# Mutating a minibinder against molybdenum cofactor guanylyltransferase

The surface covered by this 64-residue minibinder lay on molybdenum cofactor guanylyltransferase from Pseudomonadota. It combined a hydrophobic patch near the target's C terminus, a polar loop and a cluster of positively charged side chains. Every structure and outcome described here came from computational prediction, and no binding was measured.

Target sequence: MPKSPASGSSAPTATRSCAWRPRRSSKRSRCPTSVDEITGLILAGGEGRRVGGADKGLLDYRGKPLVAHVIERFAPQVDRLLISANRNLAAYRAYGYPVVCDASAERNGPLAGIAAGLSVCETPWLAVVPCDCPTLPADLVERLRAGAGAAPLAIAATREGTQPTFLLCRRELLPAVEARLAAGERKLRAWCREQGAVEVGFPDAAAFRNLNTFDDLAFRRE

Starting binder sequence: MELLLKIMQAFKSAGYTFDDLLSAVESLIDNGYGPFTDDEKDEIEEGYEENPEDLEAIFENLPQ

This is the structural model for those sequences.
Amino acid sequence: MPKSPASGSSAPTATRSCAWRPRRSSKRSRCPTSVDEITGLILAGGEGRRVGGADKGLLDYRGKPLVAHVIERFAPQVDRLLISANRNLAAYRAYGYPVVCDASAERNGPLAGIAAGLSVCETPWLAVVPCDCPTLPADLVERLRAGAGAAPLAIAATREGTQPTFLLCRRELLPAVEARLAAGERKLRAWCREQGAVEVGFPDAAAFRNLNTFDDLAFRRE
Amino acid sequence: MELLLKIMQAFKSAGYTFDDLLSAVESLIDNGYGPFTDDEKDEIEEGYEENPEDLEAIFENLPQ
Repeated sequence: MPKSPASGSSAPTATRSCAWRPRRSSKRSRCPTSVDEITGLILAGGEGRRVGGADKGLLDYRGKPLVAHVIERFAPQVDRLLISANRNLAAYRAYGYPVVCDASAERNGPLAGIAAGLSVCETPWLAVVPCDCPTLPADLVERLRAGAGAAPLAIAATREGTQPTFLLCRRELLPAVEARLAAGERKLRAWCREQGAVEVGFPDAAAFRNLNTFDDLAFRRE
Repeated sequence: MELLLKIMQAFKSAGYTFDDLLSAVESLIDNGYGPFTDDEKDEIEEGYEENPEDLEAIFENLPQ
């Protein structure tokens, strides 16, 4: 019989295995369990080849670093939060969340950051976003979770194509990610395709845009 | 490689550096960003991977 130890929240009960839930959630009963809990991971370890040394997550955007905007929008959508970073670690730790690093300097890119996050993930799900999209949808994780259904991997998609750095995956995918990295493959898009990721549609392509130069050069499709 | 070359030429003609180009292309490859279809992103990625050590020389030799 699960108990509800929370004082100050309503705790009617689950009838069998446990309805452990976030403190504000109402009934049950299911017990306080972590079967649907989600850890968020912000990818701030992105390494471009020689992009001038700037850490993109720490660039100023409207008076505070890009990553601060992402934390503000993403943290409410998840139960726990991690930051993947490989430099400026003290700055990222100052936000009060654990920072994970890639396993080695030779493993880089978003897939390496995801592997680092999965290796410490204690929840059944990991939700992933980049550090440079301050406008990400406020319902991103909710829609990814619903769209995934029983599938172990879902990614966002818009009319501009799939957006693989906005993903939700089961913790059990860590061995698949590690096998990909062990083969020398670090590309997230390719891994998502290999795994048959479920594509979850979002209506606003602009919500997924980062700062980039393609818009300056008029490559945008209409 | 055809689409990648078109992108490289556009960057060169606009006065961007190779570092600017590389940052944009790697963001497209790694993150899926950019106003391209998934097939076009695959073509760009394939071109990038074909001769990655040659890309800087190719870019620097493109006409302004």

In the starting model, the binder's first two helices and adjoining loops covered the patch around target F214, L217 and F219. Its third helix met the polar loop at target T162 and presented acidic side chains to target K187, R189 and R193. Each design was made from the best design so far and compared with it. All mutations were in the binder.

Design 1. A24D in helix 2, together with Y33S in the following loop, was predicted to boost binding. A24 had rested against target F214. The aspartate kept that contact, reached target N212 and T213, and hydrogen-bonded to the backbone of T213 and F214, as carboxylates often do at the start of a helix. The serine largely gave up the tyrosine's contact with target N210. The new hydrogen bonds may have helped, but neither mutation was tested alone. Both were carried forward.

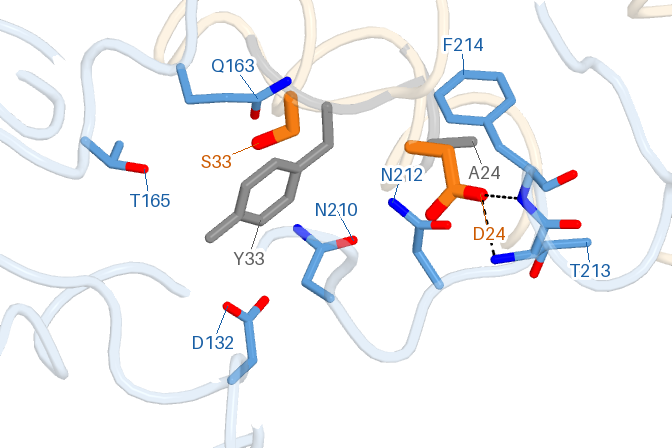
A24D and Y33S near target N210, N212, T213 and F214, with old side chains in gray, new ones in orange and target residues in blue. The close-ups each come from a single predicted structure, whose polar contacts are dashed; the text follows the consensus of the predictions, so the two can differ.

Design 2. P35I, in the loop between helices 2 and 3, was far inferior by the score. The proline had lain against the target's C-terminal patch, including F214 and R220, whereas the isoleucine variant could not be placed reliably. Since isoleucine is also hydrophobic, the loss may reflect the way proline's ring restrains the backbone.

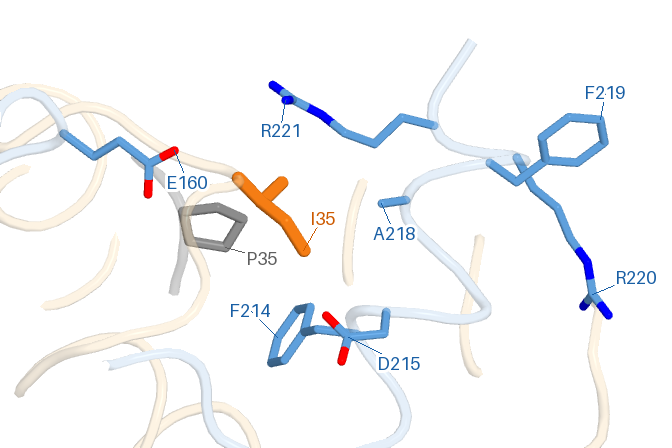
P35I beside target F214, F219 and R220.

Design 3. D30L, in helix 2, was superior by the score. Both residues formed a main-chain hydrogen bond with the backbone of target L188, but leucine also settled against target P110 and R186. A proline ring and the hydrocarbon stem of an arginine offer nonpolar surface, which probably suited leucine better than a short carboxylate. D30L was kept.

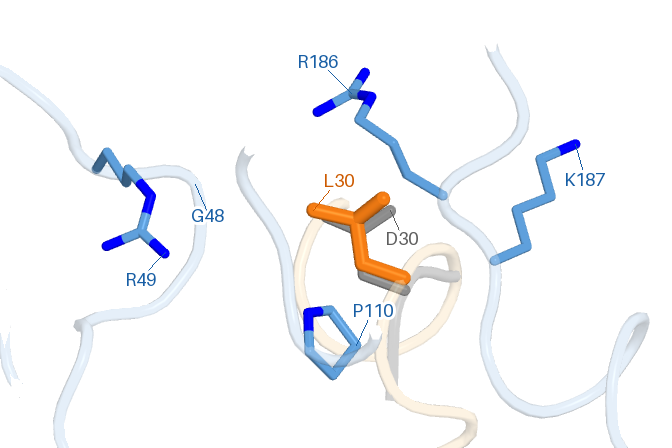
D30L with target P110, R186 and K187.

Design 4. The loop mutation P35E was predicted to diminish binding sharply. Proline had touched target F214 and R220, and no dependable arrangement of the complex emerged with glutamate. A nearby arginine might seem to invite an acid, but a flexible, charged residue was probably a poor substitute for a rigid ring beside F214.

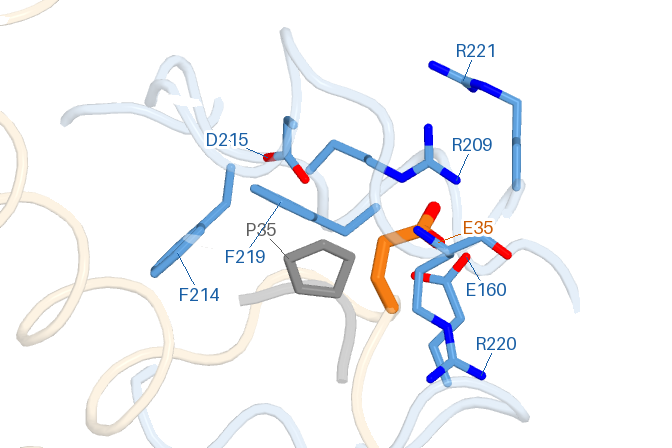
P35E laid onto the earlier design's pose, near target F214, D215 and R220.

Design 5. With K41Q in helix 3, the binder was inferior by the score. Glutamine still leaned on target R189 but lost the lysine's hydrogen bond to the backbone of target T162. Lysine's longer reach may have been needed for that bond, and an added contact between binder P35 and target F219 did not compensate.

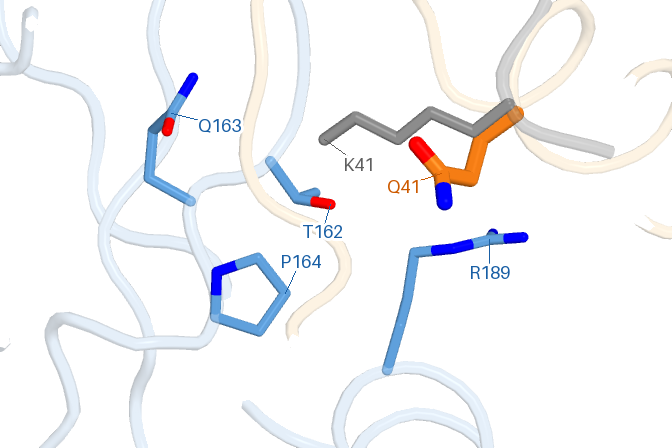
K41Q with target T162 and R189.

Design 6. Combining I7D and A10V in helix 1 was predicted to diminish binding greatly. I7 had contacted target F214 and F219, and A10 had also met F219. The variant's position was too uncertain to assign new contacts. A charge against aromatic rings could have been costly, as could crowding by valine, and the two effects could not be separated.

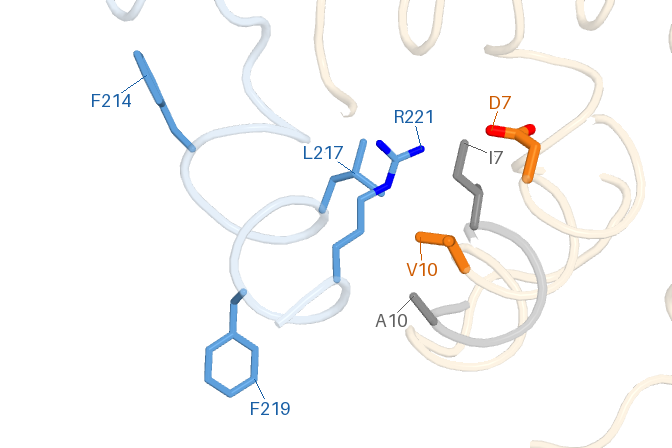
I7D and A10V near target F214, L217 and F219.

Design 7. K6Q in helix 1 and E40D in helix 3 gave a design far inferior by the score. K6 had only grazed target F219, and E40 had no consistent partner in the best design so far, yet the variant lacked a reliable binding mode. The contacts did not explain this result.

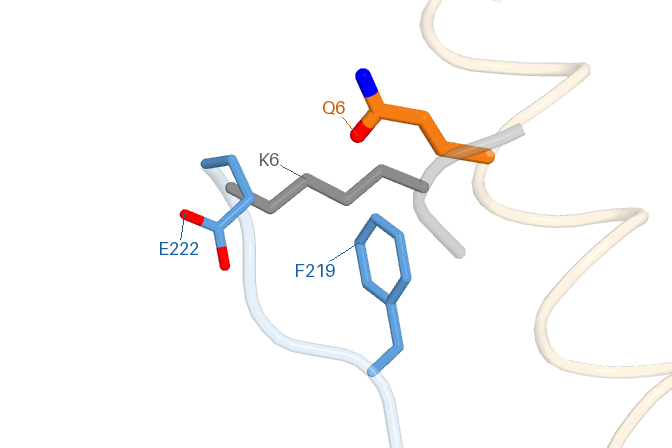
K6Q near target F219 and E222.

Design 8. P35K, in the loop after helix 2, was predicted to diminish binding by a wide margin. Lysine kept the contact with target F214 but met D215 and A218 instead of R220, and the binder shifted. Although some new contacts formed, binder D24, I29 and L30 lost their packing against target F214, K187 and R186, respectively. This suggested that the proline helped seat helix 2.

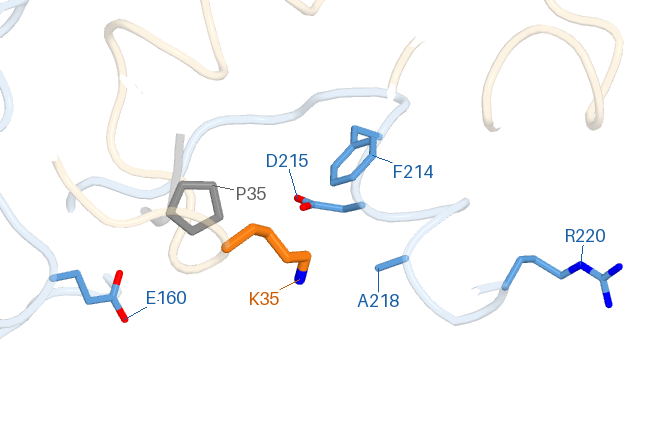
P35K with target F214, D215 and A218.

Design 9. L30F, in helix 2, proved inferior by the score. Phenylalanine preserved the backbone bond to target L188 and the contact with R186, but exchanged P110 for R49 and K187. Leucine's advantage over both aspartate and phenylalanine suggested a preference for a nonpolar side chain of moderate size.

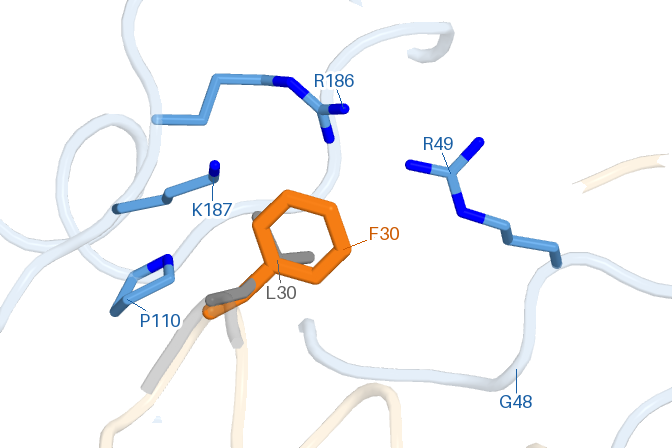
L30F among target R49, P110, R186 and K187.

Design 10. I7W in helix 1, paired with D38L in helix 3, was far inferior by the score. I7 had sat against target F214 and F219, while D38 had hydrogen-bonded to the side chain and backbone of target T162. The variant had no trustworthy placement. Leucine removed a negative charge near target E199 but could not supply those bonds, and tryptophan may have been too bulky. Either mutation could have been responsible.

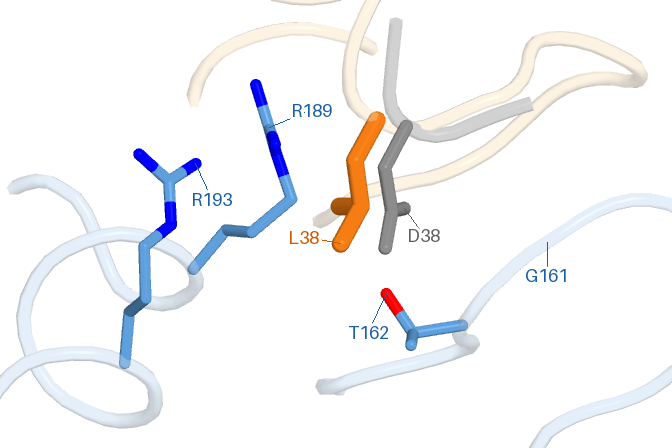
D38L laid onto the earlier design's pose, near target T162, R189 and R193.

Design 11. E45D, in helix 3, was predicted to diminish binding severely. Glutamate had formed a salt bridge with target R189, whereas the aspartate variant gave no convincing complex. Aspartate carries the same charge on a shorter side chain and is less favorable in helices, so reach or helix stability may have suffered.

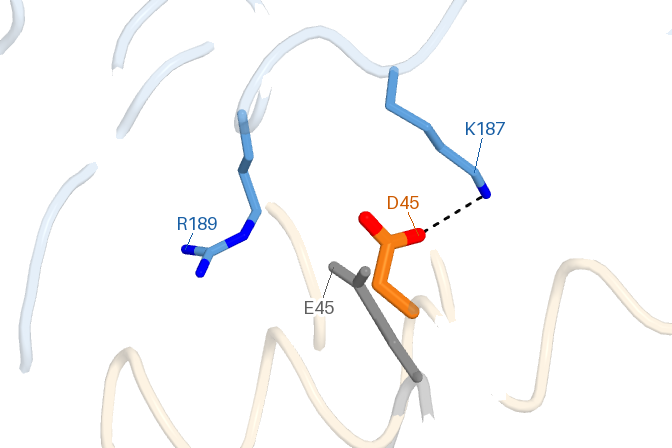
E45D beside target K187 and R189.

Design 12. P35N in the loop and E40D in helix 3 were together far inferior by the score. The proline had met target F214 and R220, E40 had no lasting contact, and the variant's placement was unresolved. Losing proline fitted the earlier results at position 35, although E40D, also present in design 7, could have contributed.

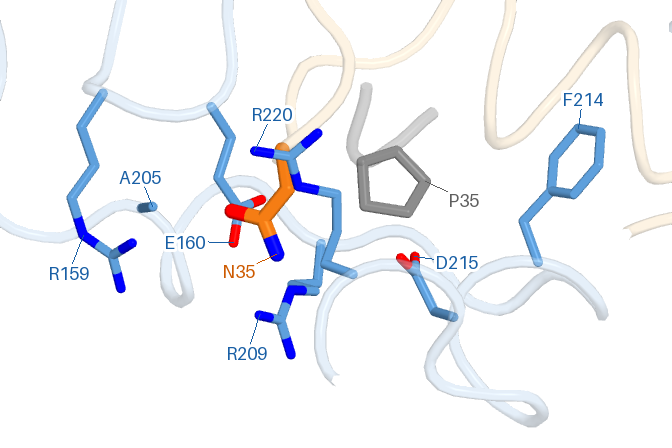
P35N laid onto the earlier design's pose, near target F214, D215 and R220.

Design 13. N31T, at the end of helix 2, was predicted to boost binding. Threonine touched target P110 and T165, just as asparagine had. Elsewhere, binder K41 gained a hydrogen bond to the side chain of target T162, while binder E45 lost its salt bridge to target R189. The compact, branched threonine may have fitted more snugly, though its unchanged partners left the cause unclear. N31T was carried forward.

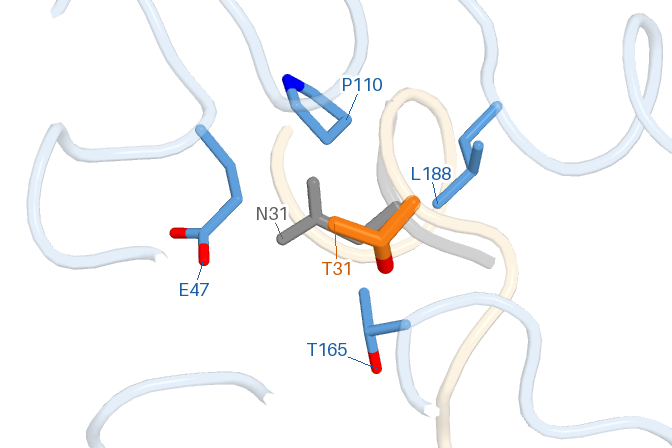
N31T with target P110, T165 and L188.

Design 14. At the same position, T31F was inferior by the score. Phenylalanine also reached target P110 and T165, but binder L30 lost P110, and binder S33 lost its packing against target Q163 and its bond to the T165 backbone. The large ring probably displaced its neighbors, outweighing contacts gained by binder D24 and E45. Threonine stayed.

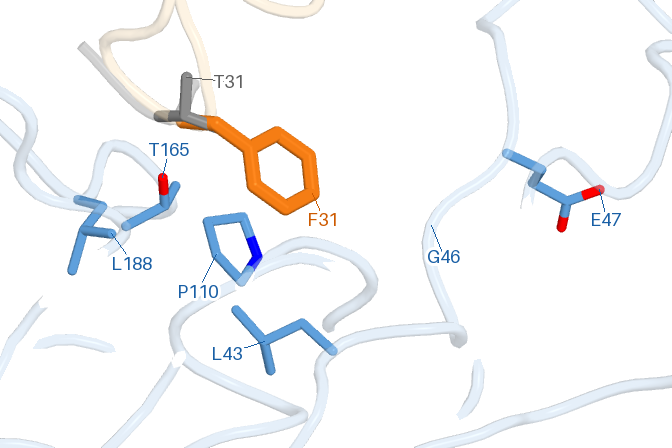
T31F with target P110, T165 and L188.

Design 15. L22S, in helix 2, left predicted binding essentially unchanged. Leucine had rested on target R50, whereas serine only brushed R49. That nonpolar contact apparently contributed little, and the best design so far retained L22.

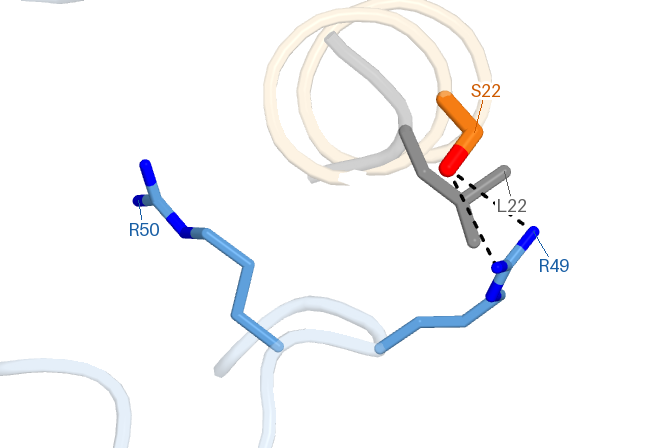
L22S near target R49 and R50.

Design 16. The loop mutation P35Y was predicted to diminish binding markedly. Tyrosine kept proline's contact with target F214, added D215 and F219, and hydrogen-bonded to D215. However, the binder moved, and despite other gains, its D24, I29 and L30 lost the same packing as with P35K. Extra local contacts seemingly could not repay the disturbance to helix 2.

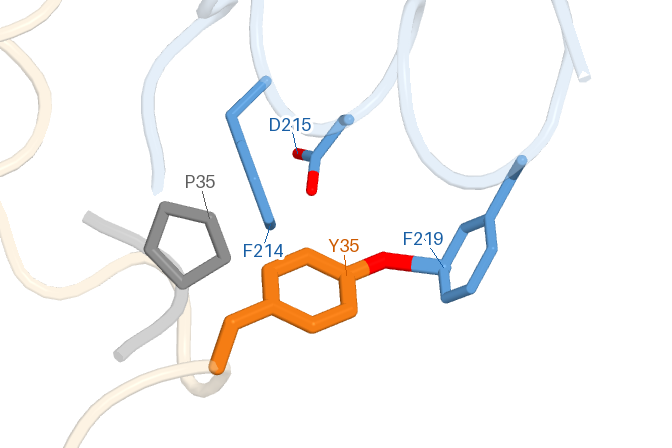
P35Y with target F214, D215 and F219, the old binder laid onto the new pose.

Design 17. Y16N, in the loop after helix 1, was about level by the score. Tyrosine had lain against target T213, which asparagine scarcely reached. The aromatic ring therefore appeared dispensable, but replacing it brought no advantage and the mutation was not kept.

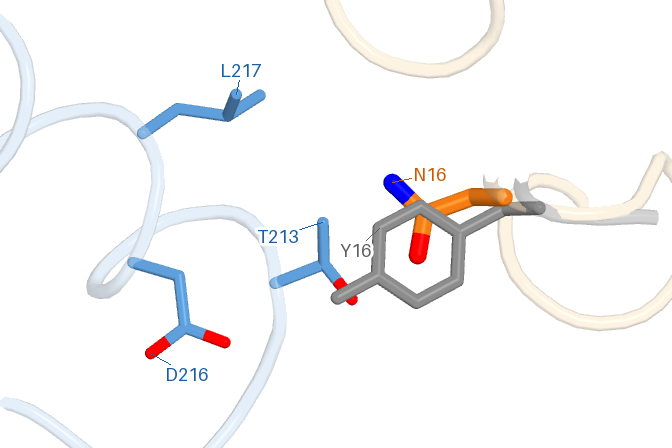
Y16N near target T213, D216 and L217.

Design 18. S27E, in helix 2, was predicted to leave binding much as it was. Serine had no regular target partner. Glutamate formed a salt bridge with target K56 but also approached target D132, so attraction and repulsion may have cancelled. Elsewhere, binder F36 and E45 gained polar contacts while binder L30 lost target P110. S27 was retained.

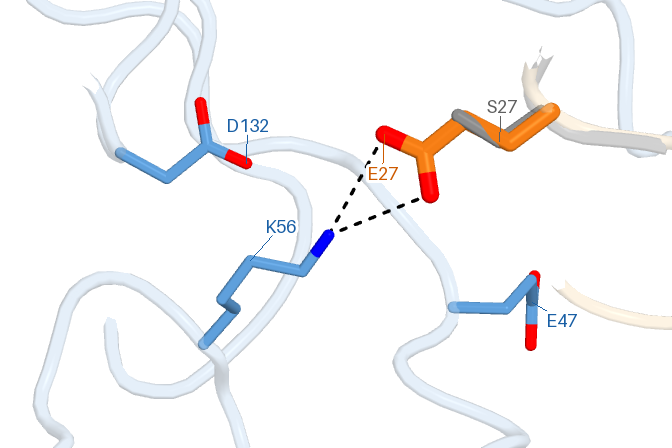
S27E with target E47, K56 and D132.

The best design overall was design 13, carrying A24D, D30L, N31T and Y33S. It was far superior to the starting binder by the score, and its interface was predicted with confidence.

Final binder sequence: MELLLKIMQAFKSAGYTFDDLLSDVESLILTGSGPFTDDEKDEIEEGYEENPEDLEAIFENLPQ

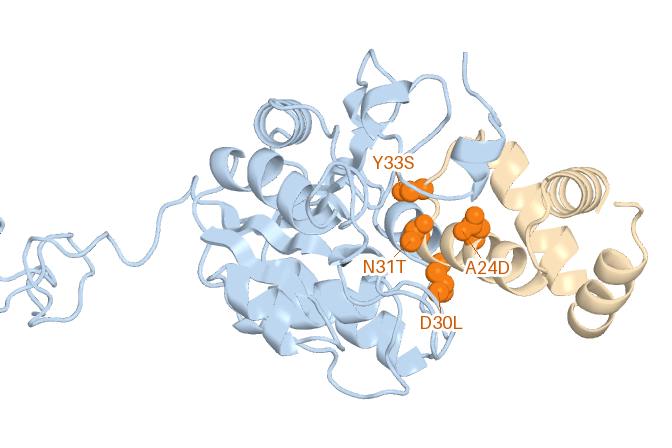
The whole final complex, with the target in pale blue, the binder in pale orange and the side chains that differ from the start as orange spheres.

At the target's hydrophobic patch, the predictions favored covering F214 with binder F11, L28, P35 and F36. Proline at 35 was the clearest preference, since nonpolar, aromatic and charged replacements all fared far worse. Aspartate at binder position 24 and serine at 33, favored as a pair, hydrogen-bonded to target T213 and T165 in the final model. Beside target P110, the preferred binder residues were leucine at 30 and threonine at 31, with phenylalanine inferior at both.

Along helix 3, the favored design used D38 and K41 to hydrogen-bond with target T162, D42 to pair with target R189 and R193, and E45 and E49 to pair with target K187. The predictions argued against shortening binder E45 or replacing K41 with glutamine, and against the combinations I7D with A10V, I7W with D38L, and K6Q with E40D. Binder positions 16, 22 and 27 tolerated the mutations tried. Overall, the predictions favored side chains that fitted their own site while leaving neighboring contacts in place.